# Successive edits to a minibinder against an Hpt domain

The target is an Hpt domain-containing protein from Roseobacteraceae.

Target sequence: MIDWNRVKILRTELGAENFADVVGLFLDEMETELPKLPHADTQSELVDLLHFLKGGALNLGFAEFSELCRDGETKATGHGPQDVNIRQIVASYHQSRACFVDGLDKIDTD

Starting binder sequence: SDDELLEEVLEPIKELIEKAEKRGLRMAKKIFEIMLEMLQKDPSAVDKELHVAERLYEAYKGGNSPRSIDMEVLKKLIAAMNKLKKAL

This is the structural model for those sequences.
């Protein structure tokens, strides 16, 4: 679900304080943009949104969610927006976010 | 010179920051701002910042979206970072 090795490497590369700032911006961006998925009216709008969500999420180790976004981007491009399981993508984000936040608290206490 | 190689790295980072702001990419902009600050302070940071840039490239490649990082400028940055790394 979360690639913790990537998360830890990025935290080391940026430093803990900078990493916390990046995480905050990431979560805010996801939560601003994710609710737009059910309301995307065109193929272009859906593809652009999934690409945005995929790129941000992969950098923060959301491996499962970013793969679903990539698969959705591919389906929207090739087959059309009706083939994209938006409910699955949204559910995956919320599950991944909970896991990520929980895992970060444990890393910080250790 | 090493100063000229460093400027070849800093220039595309500044362009990426400006473009990320215009495209509304707040997380990406922050990462590039951190990268700029680290390299201005210590150019030897290029080794680890190259890894950050490469991972950004892999994460955003494969699409043609106005909501993405400018991949041509990012590619230029990676090339410049490799040159600076070899010189140091």
């Amino acid at each position: 679900m979360i690639d913790w090795n990537r998360v830890k490497i990025l935290r080391t590369e940026l430093g803990a304080e900078n990493f916390a700032d990046v995480v905050g911006l990431f979560l805010d961006e996801m939560e601003t943009e994710l609710p737009k998925l059910p309301h995307a009216d065109t193929q272009s709008e859906l593809v652009d949104l999934l690409h945005f969500l995929k790129g941000g999420a992969l950098n923060l180790g959301f491996a499962e969610f970013s793969e679903l976004c990539r698969d959705g981007e591919t389906k929207a491009t090739g087959h059309g927006p009706q083939d994209v399981n938006i409910r699955q993508i949204v559910a995956s984000y919320h599950q991944s976010r909970a896991c990520f936040v929980d895992g970060l608290d444990k890393i910080d206490t250790d | 010179s090493d100063d000229e190689l460093l400027e070849e790295v800093l220039e595309p980072i500044k362009e990426l920051i400006e473009k990320a702001e215009k495209r509304g990419l707040r997380m990406a902009k922050k990462i590039f701002e951190i990268m700029l600050e680290m390299l201005q302070k210590d150019p030897s940071a290029v080794d680890k910042e190259l890894h950050v840039a490469e991972r950004l490239y892999e994460a955003y490649k494969g699409g043609n979206s106005p909501r993405s990082i400018d991949m041509e400028v990012l590619k230029k940055l990676i090339a410049a970072m490799n040159k600076l790394k070899k010189a140091l």

Every structure and binding outcome described here comes from computational prediction rather than measurement.

## Arg55 to Val, Ala59 to Asp and Arg67 to Glu

The first step replaces three binder residues. Arg55 forms a salt bridge with target Glu13 but lies against the like-charged target Arg6. Ala59 rests on target Gly55 and Leu58, while Arg67 pairs with target Glu33 and lies against Asp48 and Phe52.

The edits are expected to reduce affinity sharply, and no reliable binding geometry emerges. Placing Glu67 beside two target acids plausibly causes repulsion.

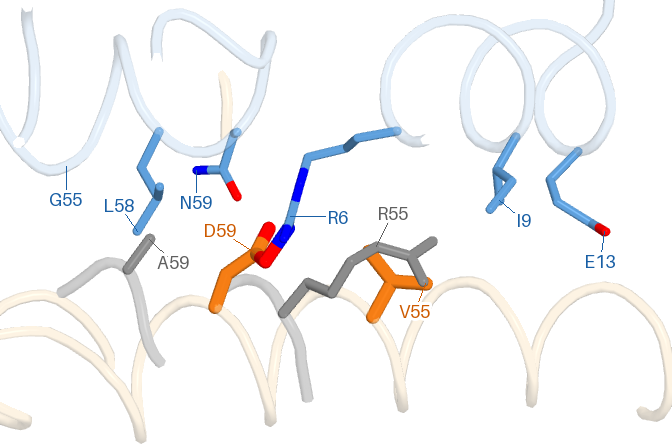
Ala59 to Asp and Arg55 to Val near target Arg6, Glu13 and Leu58, with old side chains gray, new ones orange and target residues blue. These views use one predicted model apiece and draw its polar contacts as dashes; the text follows the consensus of the predictions, so the two can differ.

## Met27 to Leu, Lys30 to Arg and Ile34 to Asp

In the unchanged parent sequence, Met27 nestles among target Val22, Phe26, Gly56 and Leu60. Lys30 lies along target Asp21 and Leu25, and Ile34 against target Asn18.

This combination is predicted to destabilize the complex severely, leaving its arrangement uncertain. Branched leucine might fit the hydrophobic site poorly, or aspartate might weaken the binder's helix.

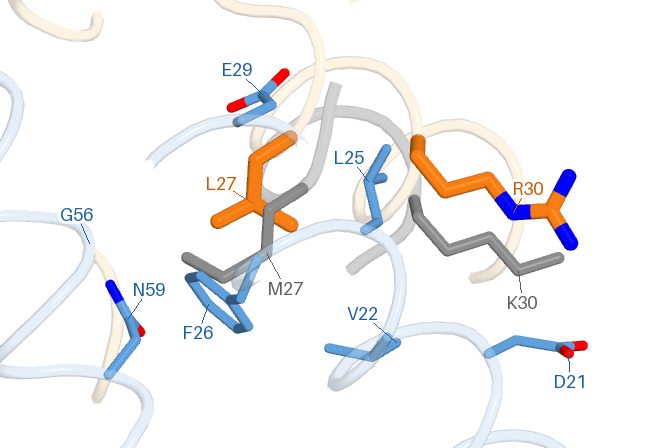
Met27 to Leu and Lys30 to Arg near target Asp21, Val22 and Phe26.

## Ile31 to Met and Lys48 to Pro

Binder Ile31 contacts target Val22, and Lys48 grazes target Glu13. Predicted binding is essentially unchanged, so the parent sequence stays. Both contacts persist, suggesting that either hydrophobic side chain can cover the valine.

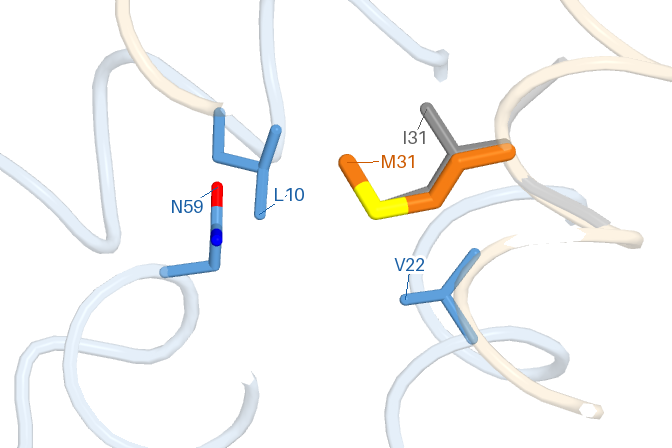
Ile31 to Met near target Leu10, Val22 and Asn59.

## Tyr60 to Gln and Gly63 to Ser

Binder Tyr60 rests on target Gly55 and hydrogen-bonds to the Gly56 backbone, while its own backbone bonds to target His51. Gly63 only brushes target His51 and Glu73.

Expected affinity holds about level, and neither edit is kept. Ser63 gains hydrogen bonds to both target neighbors, but Gln60 retains only its backbone bond and binder Ser68 loses its bond to target His51. Gains and losses may cancel.

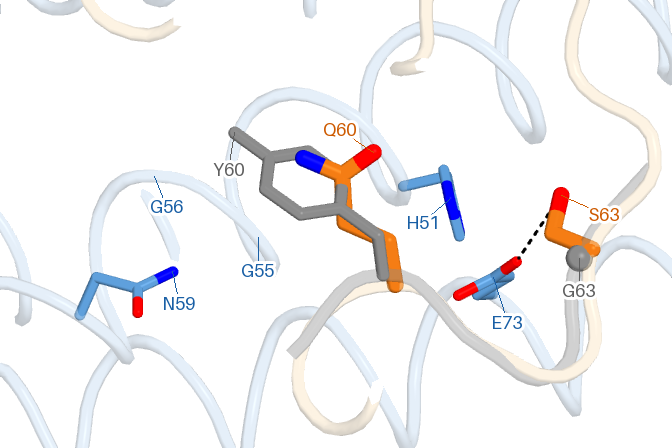
Tyr60 to Gln and Gly63 to Ser near target His51, Gly55 and Glu73.

## Lys30 to Tyr, Leu56 to Tyr and Arg67 to His

Binder Leu56 skims target Asn59, while Lys30 and Arg67 reach target Asp21 and Glu33, respectively. Replacing all three is predicted to impair binding greatly. The model finds no convincing placement, perhaps because two positive charges disappear from an acidic surface.

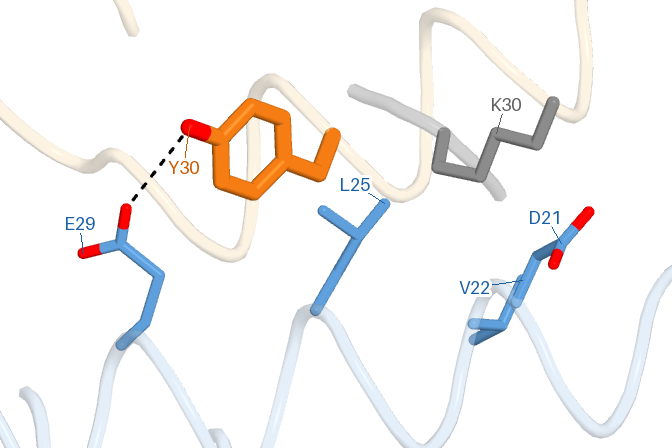
Lys30 to Tyr near target Asp21, Val22 and Leu25.

## Tyr60 to Arg and Arg67 to Met

This step removes the binder's ring over target Gly55 and its salt bridge to target Glu33. It is predicted to diminish binding drastically, with no dependable structure. Methionine might cover target Phe52, but cannot supply the charge.

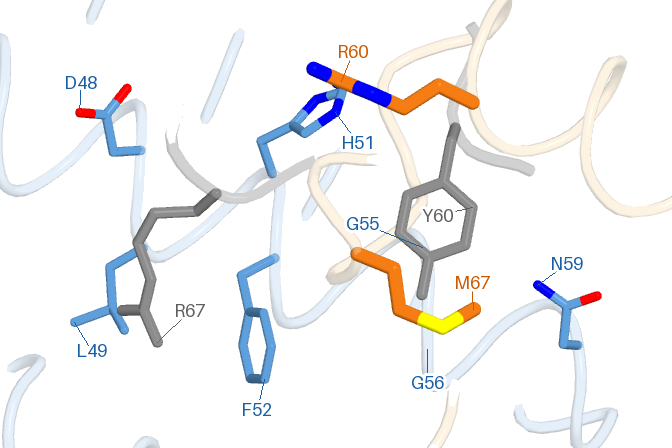
Arg67 to Met and Tyr60 to Arg, overlaid on the parent's pose, near target Phe52 and Gly55.

## Arg26 to Ser, Glu49 to Arg and Gly63 to Asp

Binder Arg26 pairs with target Asp28 and contacts Glu29, including through a backbone hydrogen bond. Glu49 and Gly63 lightly touch target Glu13 and His51, respectively.

These edits are expected to reduce affinity substantially. Arg49 bonds to the target Glu13 backbone and Asp63 to target His51, but Ser26 keeps only the target Glu29 contacts. Binder Met38, Ala59 and Tyr60 also lose contacts. These losses and the missing salt bridge apparently outweigh the new bonds.

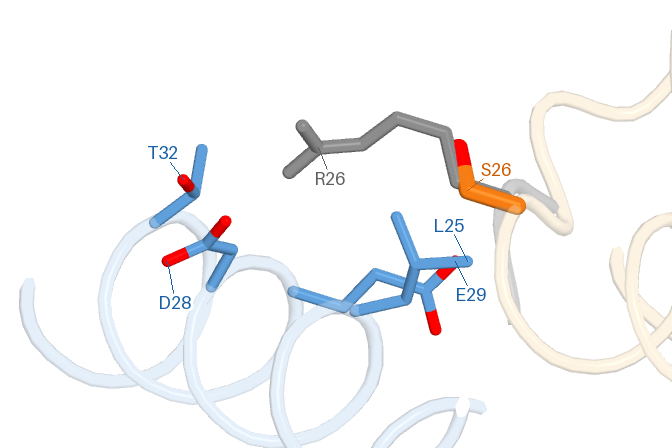
Arg26 to Ser near target Asp28 and Glu29.

## Arg26 to Phe and Gly63 to Phe

Aromatic rings replace the binder arginine paired with target Asp28 and the glycine beside target His51. The pair is predicted to destabilize the complex greatly, and the binder's position becomes unclear. Lost charge or a crowded loop could be responsible.

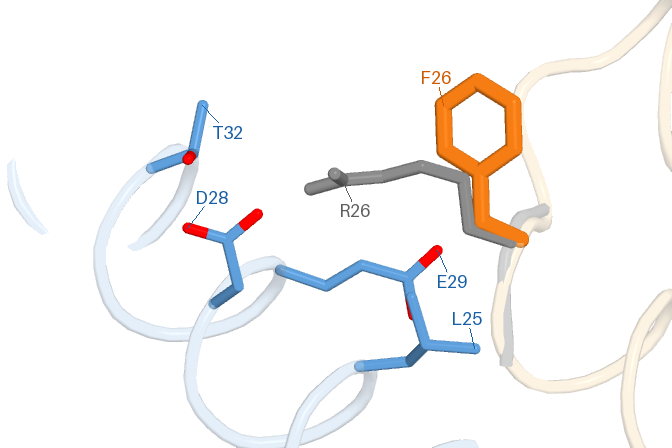
Arg26 to Phe, overlaid on the parent's pose, near target Asp28 and Glu29.

## Lys30 to Ile, Lys48 to His and Glu49 to Arg

Binder Lys30 lies against target Asp21 and Leu25, whereas Lys48 and Glu49 just reach target Glu13. Editing them is predicted to impair binding severely. Without a trustworthy complex, the contacts offer no explanation.

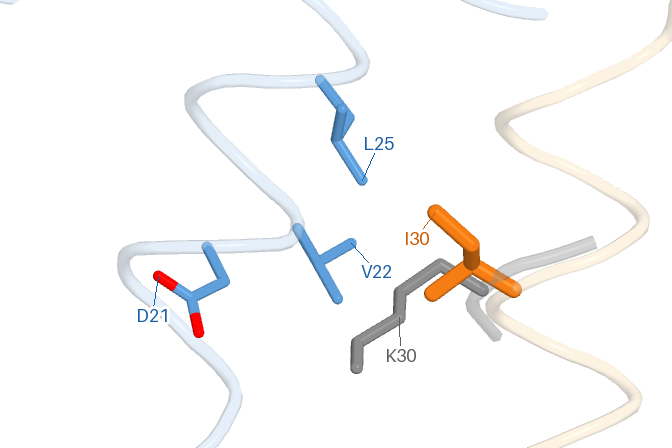
Lys30 to Ile near target Asp21, Val22 and Leu25.

## Lys30 to Gln and Pro66 to Gly

Alongside Lys30, the binder's contact with target Asp21, this step edits Pro66, which rests on target Asp48. A large drop in affinity is expected. Gln30 retains only target Leu25, and Gly66 scarcely reaches Asp48. Glycine may loosen the loop carrying Arg67, though the edits' effects cannot be separated.

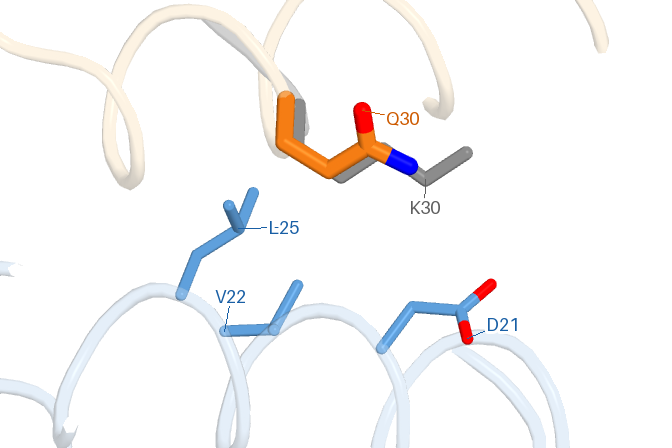
Lys30 to Gln near target Asp21, Val22 and Leu25.

## Lys30 to Phe, Arg55 to Val and Arg67 to Gln

These binder residues meet target Asp21, Glu13 and Glu33, respectively. Neutralizing them is predicted to diminish binding steeply, and no credible arrangement remains. Weaker electrostatic attraction is a likely contributor.

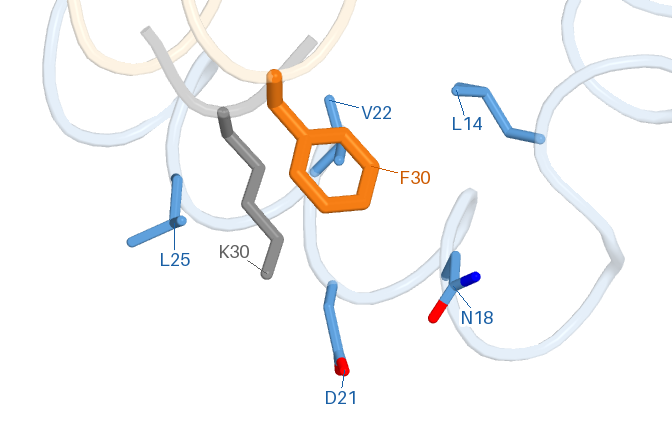
Lys30 to Phe near target Asp21, Val22 and Leu25.

## Met27 to Phe and Met38 to Ile

Binder Met27 occupies the hydrophobic site around target Phe26, and Met38 covers target Leu14. Little change in binding is predicted, and the parent sequence stands. Both replacements preserve their contacts, Phe27 adds target Asn59, and binder Val52 reaches target Leu10. The site seems to accommodate a ring without clear benefit.

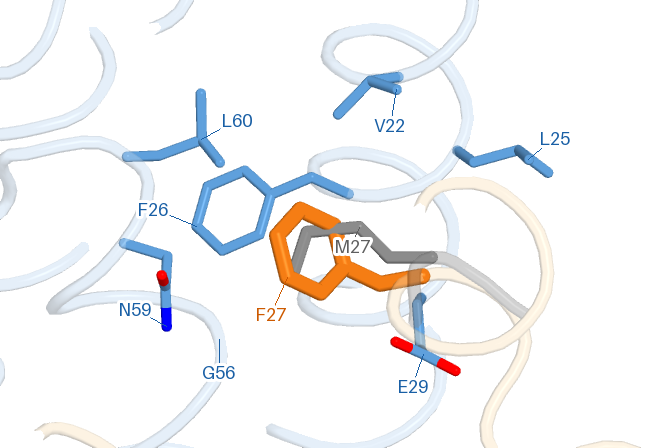
Met27 to Phe near target Val22, Phe26 and Leu60.

## Arg26 to Lys, Arg55 to Lys and Ser65 to Arg

The binder arginines pair with target Asp28 and Glu13, while Ser65 hydrogen-bonds to target Asp48 and touches His51. The edits are expected to reduce affinity greatly, leaving the geometry unresolved. Both lysines preserve charge, so altered side-chain shape or crowding at position 65 may matter.

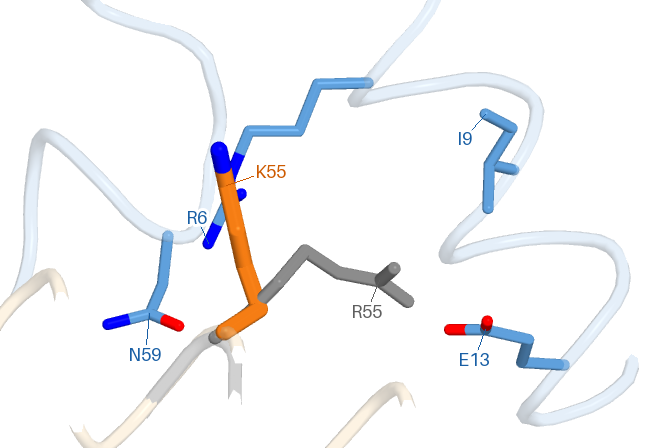
Arg55 to Lys, overlaid on the parent's pose, near target Arg6 and Glu13.

## Arg55 to Lys and Leu56 to Met

Binder Arg55 sits between attractive target Glu13 and repulsive target Arg6, and Leu56 skims target Asn59. Together, the edits are predicted to improve binding, and both enter the parent sequence.

Lys55 still touches target Arg6, but the close charge opposition and the salt bridge both disappear. Met56 remains a light contact. Binder His51 now hydrogen-bonds to target Glu13, and the Lys61 backbone to target Lys54, although Tyr60 loses its bond to target Gly56. Relieved repulsion may help. The result also suggests that the previous step's loss arose from its other edits.

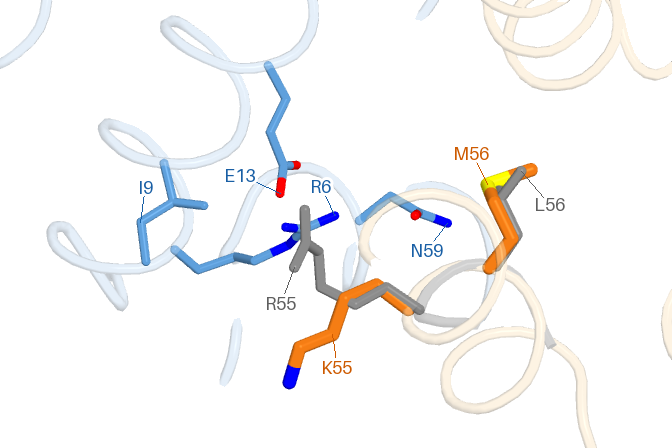
Arg55 to Lys and Leu56 to Met near target Arg6, Glu13 and Asn59.

## Glu49 to Gln, Ala59 to Gly and Asn64 to Lys

In the new parent sequence, Glu49 grazes target Glu13, Ala59 rests on target Gly55 and Leu58, and Asn64 brushes target Asp48. The trio is expected to enhance affinity and is carried forward.

Gln49 bonds to the target Glu13 backbone, Gly59 touches the target only lightly, and Lys64 has no consistent partner. The binder's Met56 backbone gains a bond to target Asn59. Glycine may permit a closer approach. Removing an acid near target Glu13 could also help, though it is evidently insufficient, since both Arg49 variants fared poorly.

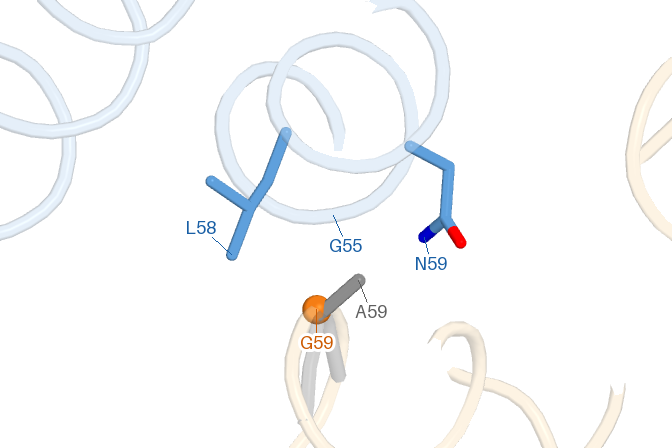
Ala59 to Gly near target Gly55, Leu58 and Asn59.

## Tyr60 to Ser and Arg67 to Lys

Binder Tyr60 covers target Gly55, and Arg67 engages target Glu33, Asp48 and Phe52. This step is predicted to destabilize the complex and is not retained.

Ser60 keeps only its backbone bond, and Lys67 merely grazes target Phe52. Binder Ser65 packs more closely against target Asp48, but Pro66 loses its packing and Ser68 its hydrogen bond. Positive charge alone seems unable to replace arginine's reach and flat guanidinium group.

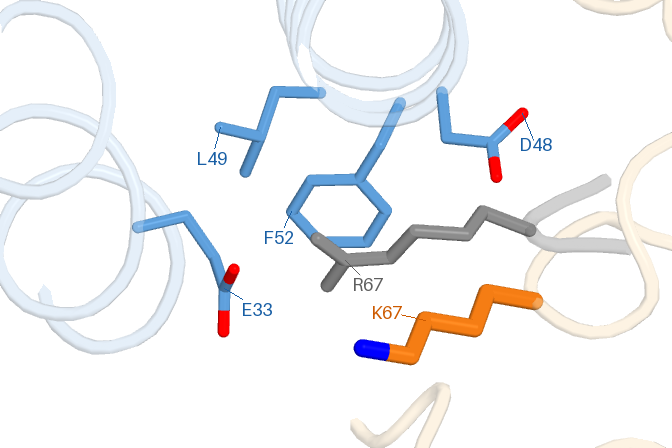
Arg67 to Lys near target Glu33, Asp48 and Phe52.

## The resulting design

The best design combines Glu49 to Gln, Arg55 to Lys, Leu56 to Met, Ala59 to Gly and Asn64 to Lys. It has a confidently modelled interface and is predicted to bind far better than the starting binder.

Final binder sequence: SDDELLEEVLEPIKELIEKAEKRGLRMAKKIFEIMLEMLQKDPSAVDKQLHVAEKMYEGYKGGKSPRSIDMEVLKKLIAAMNKLKKAL

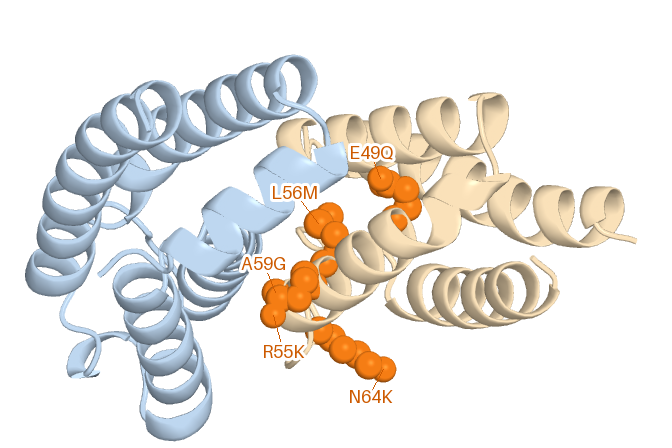
The final complex, with the target pale blue, the binder pale orange and the changed side chains as orange spheres.

## What the target asks of a binder

The predictions favor hydrophobic binder residues at 27, 31 and 38, covering target Phe26, Val22 and Leu14. They favor Arg26 opposite target Asp28, Lys30 along target Leu25, and Arg67 between target Glu33 and Phe52, supported by the loop contacts of Ser65, Pro66 and Ser68. Every variant replacing Arg26, Lys30 or Arg67 is predicted to impair binding, though each also carries other edits.

Near target Arg6 and Glu13, the favored binder combines Lys55 with the hydrogen-bonding Gln49 and His51. Against the target helix bearing Gly55, it offers Met56, a minimal side chain at 59 and tyrosine, or possibly glutamine, at 60. With no edit tested alone, the predictions tentatively advise against acids at 34, 59 and 67, bulk at 63 and 65, and glycine at 66.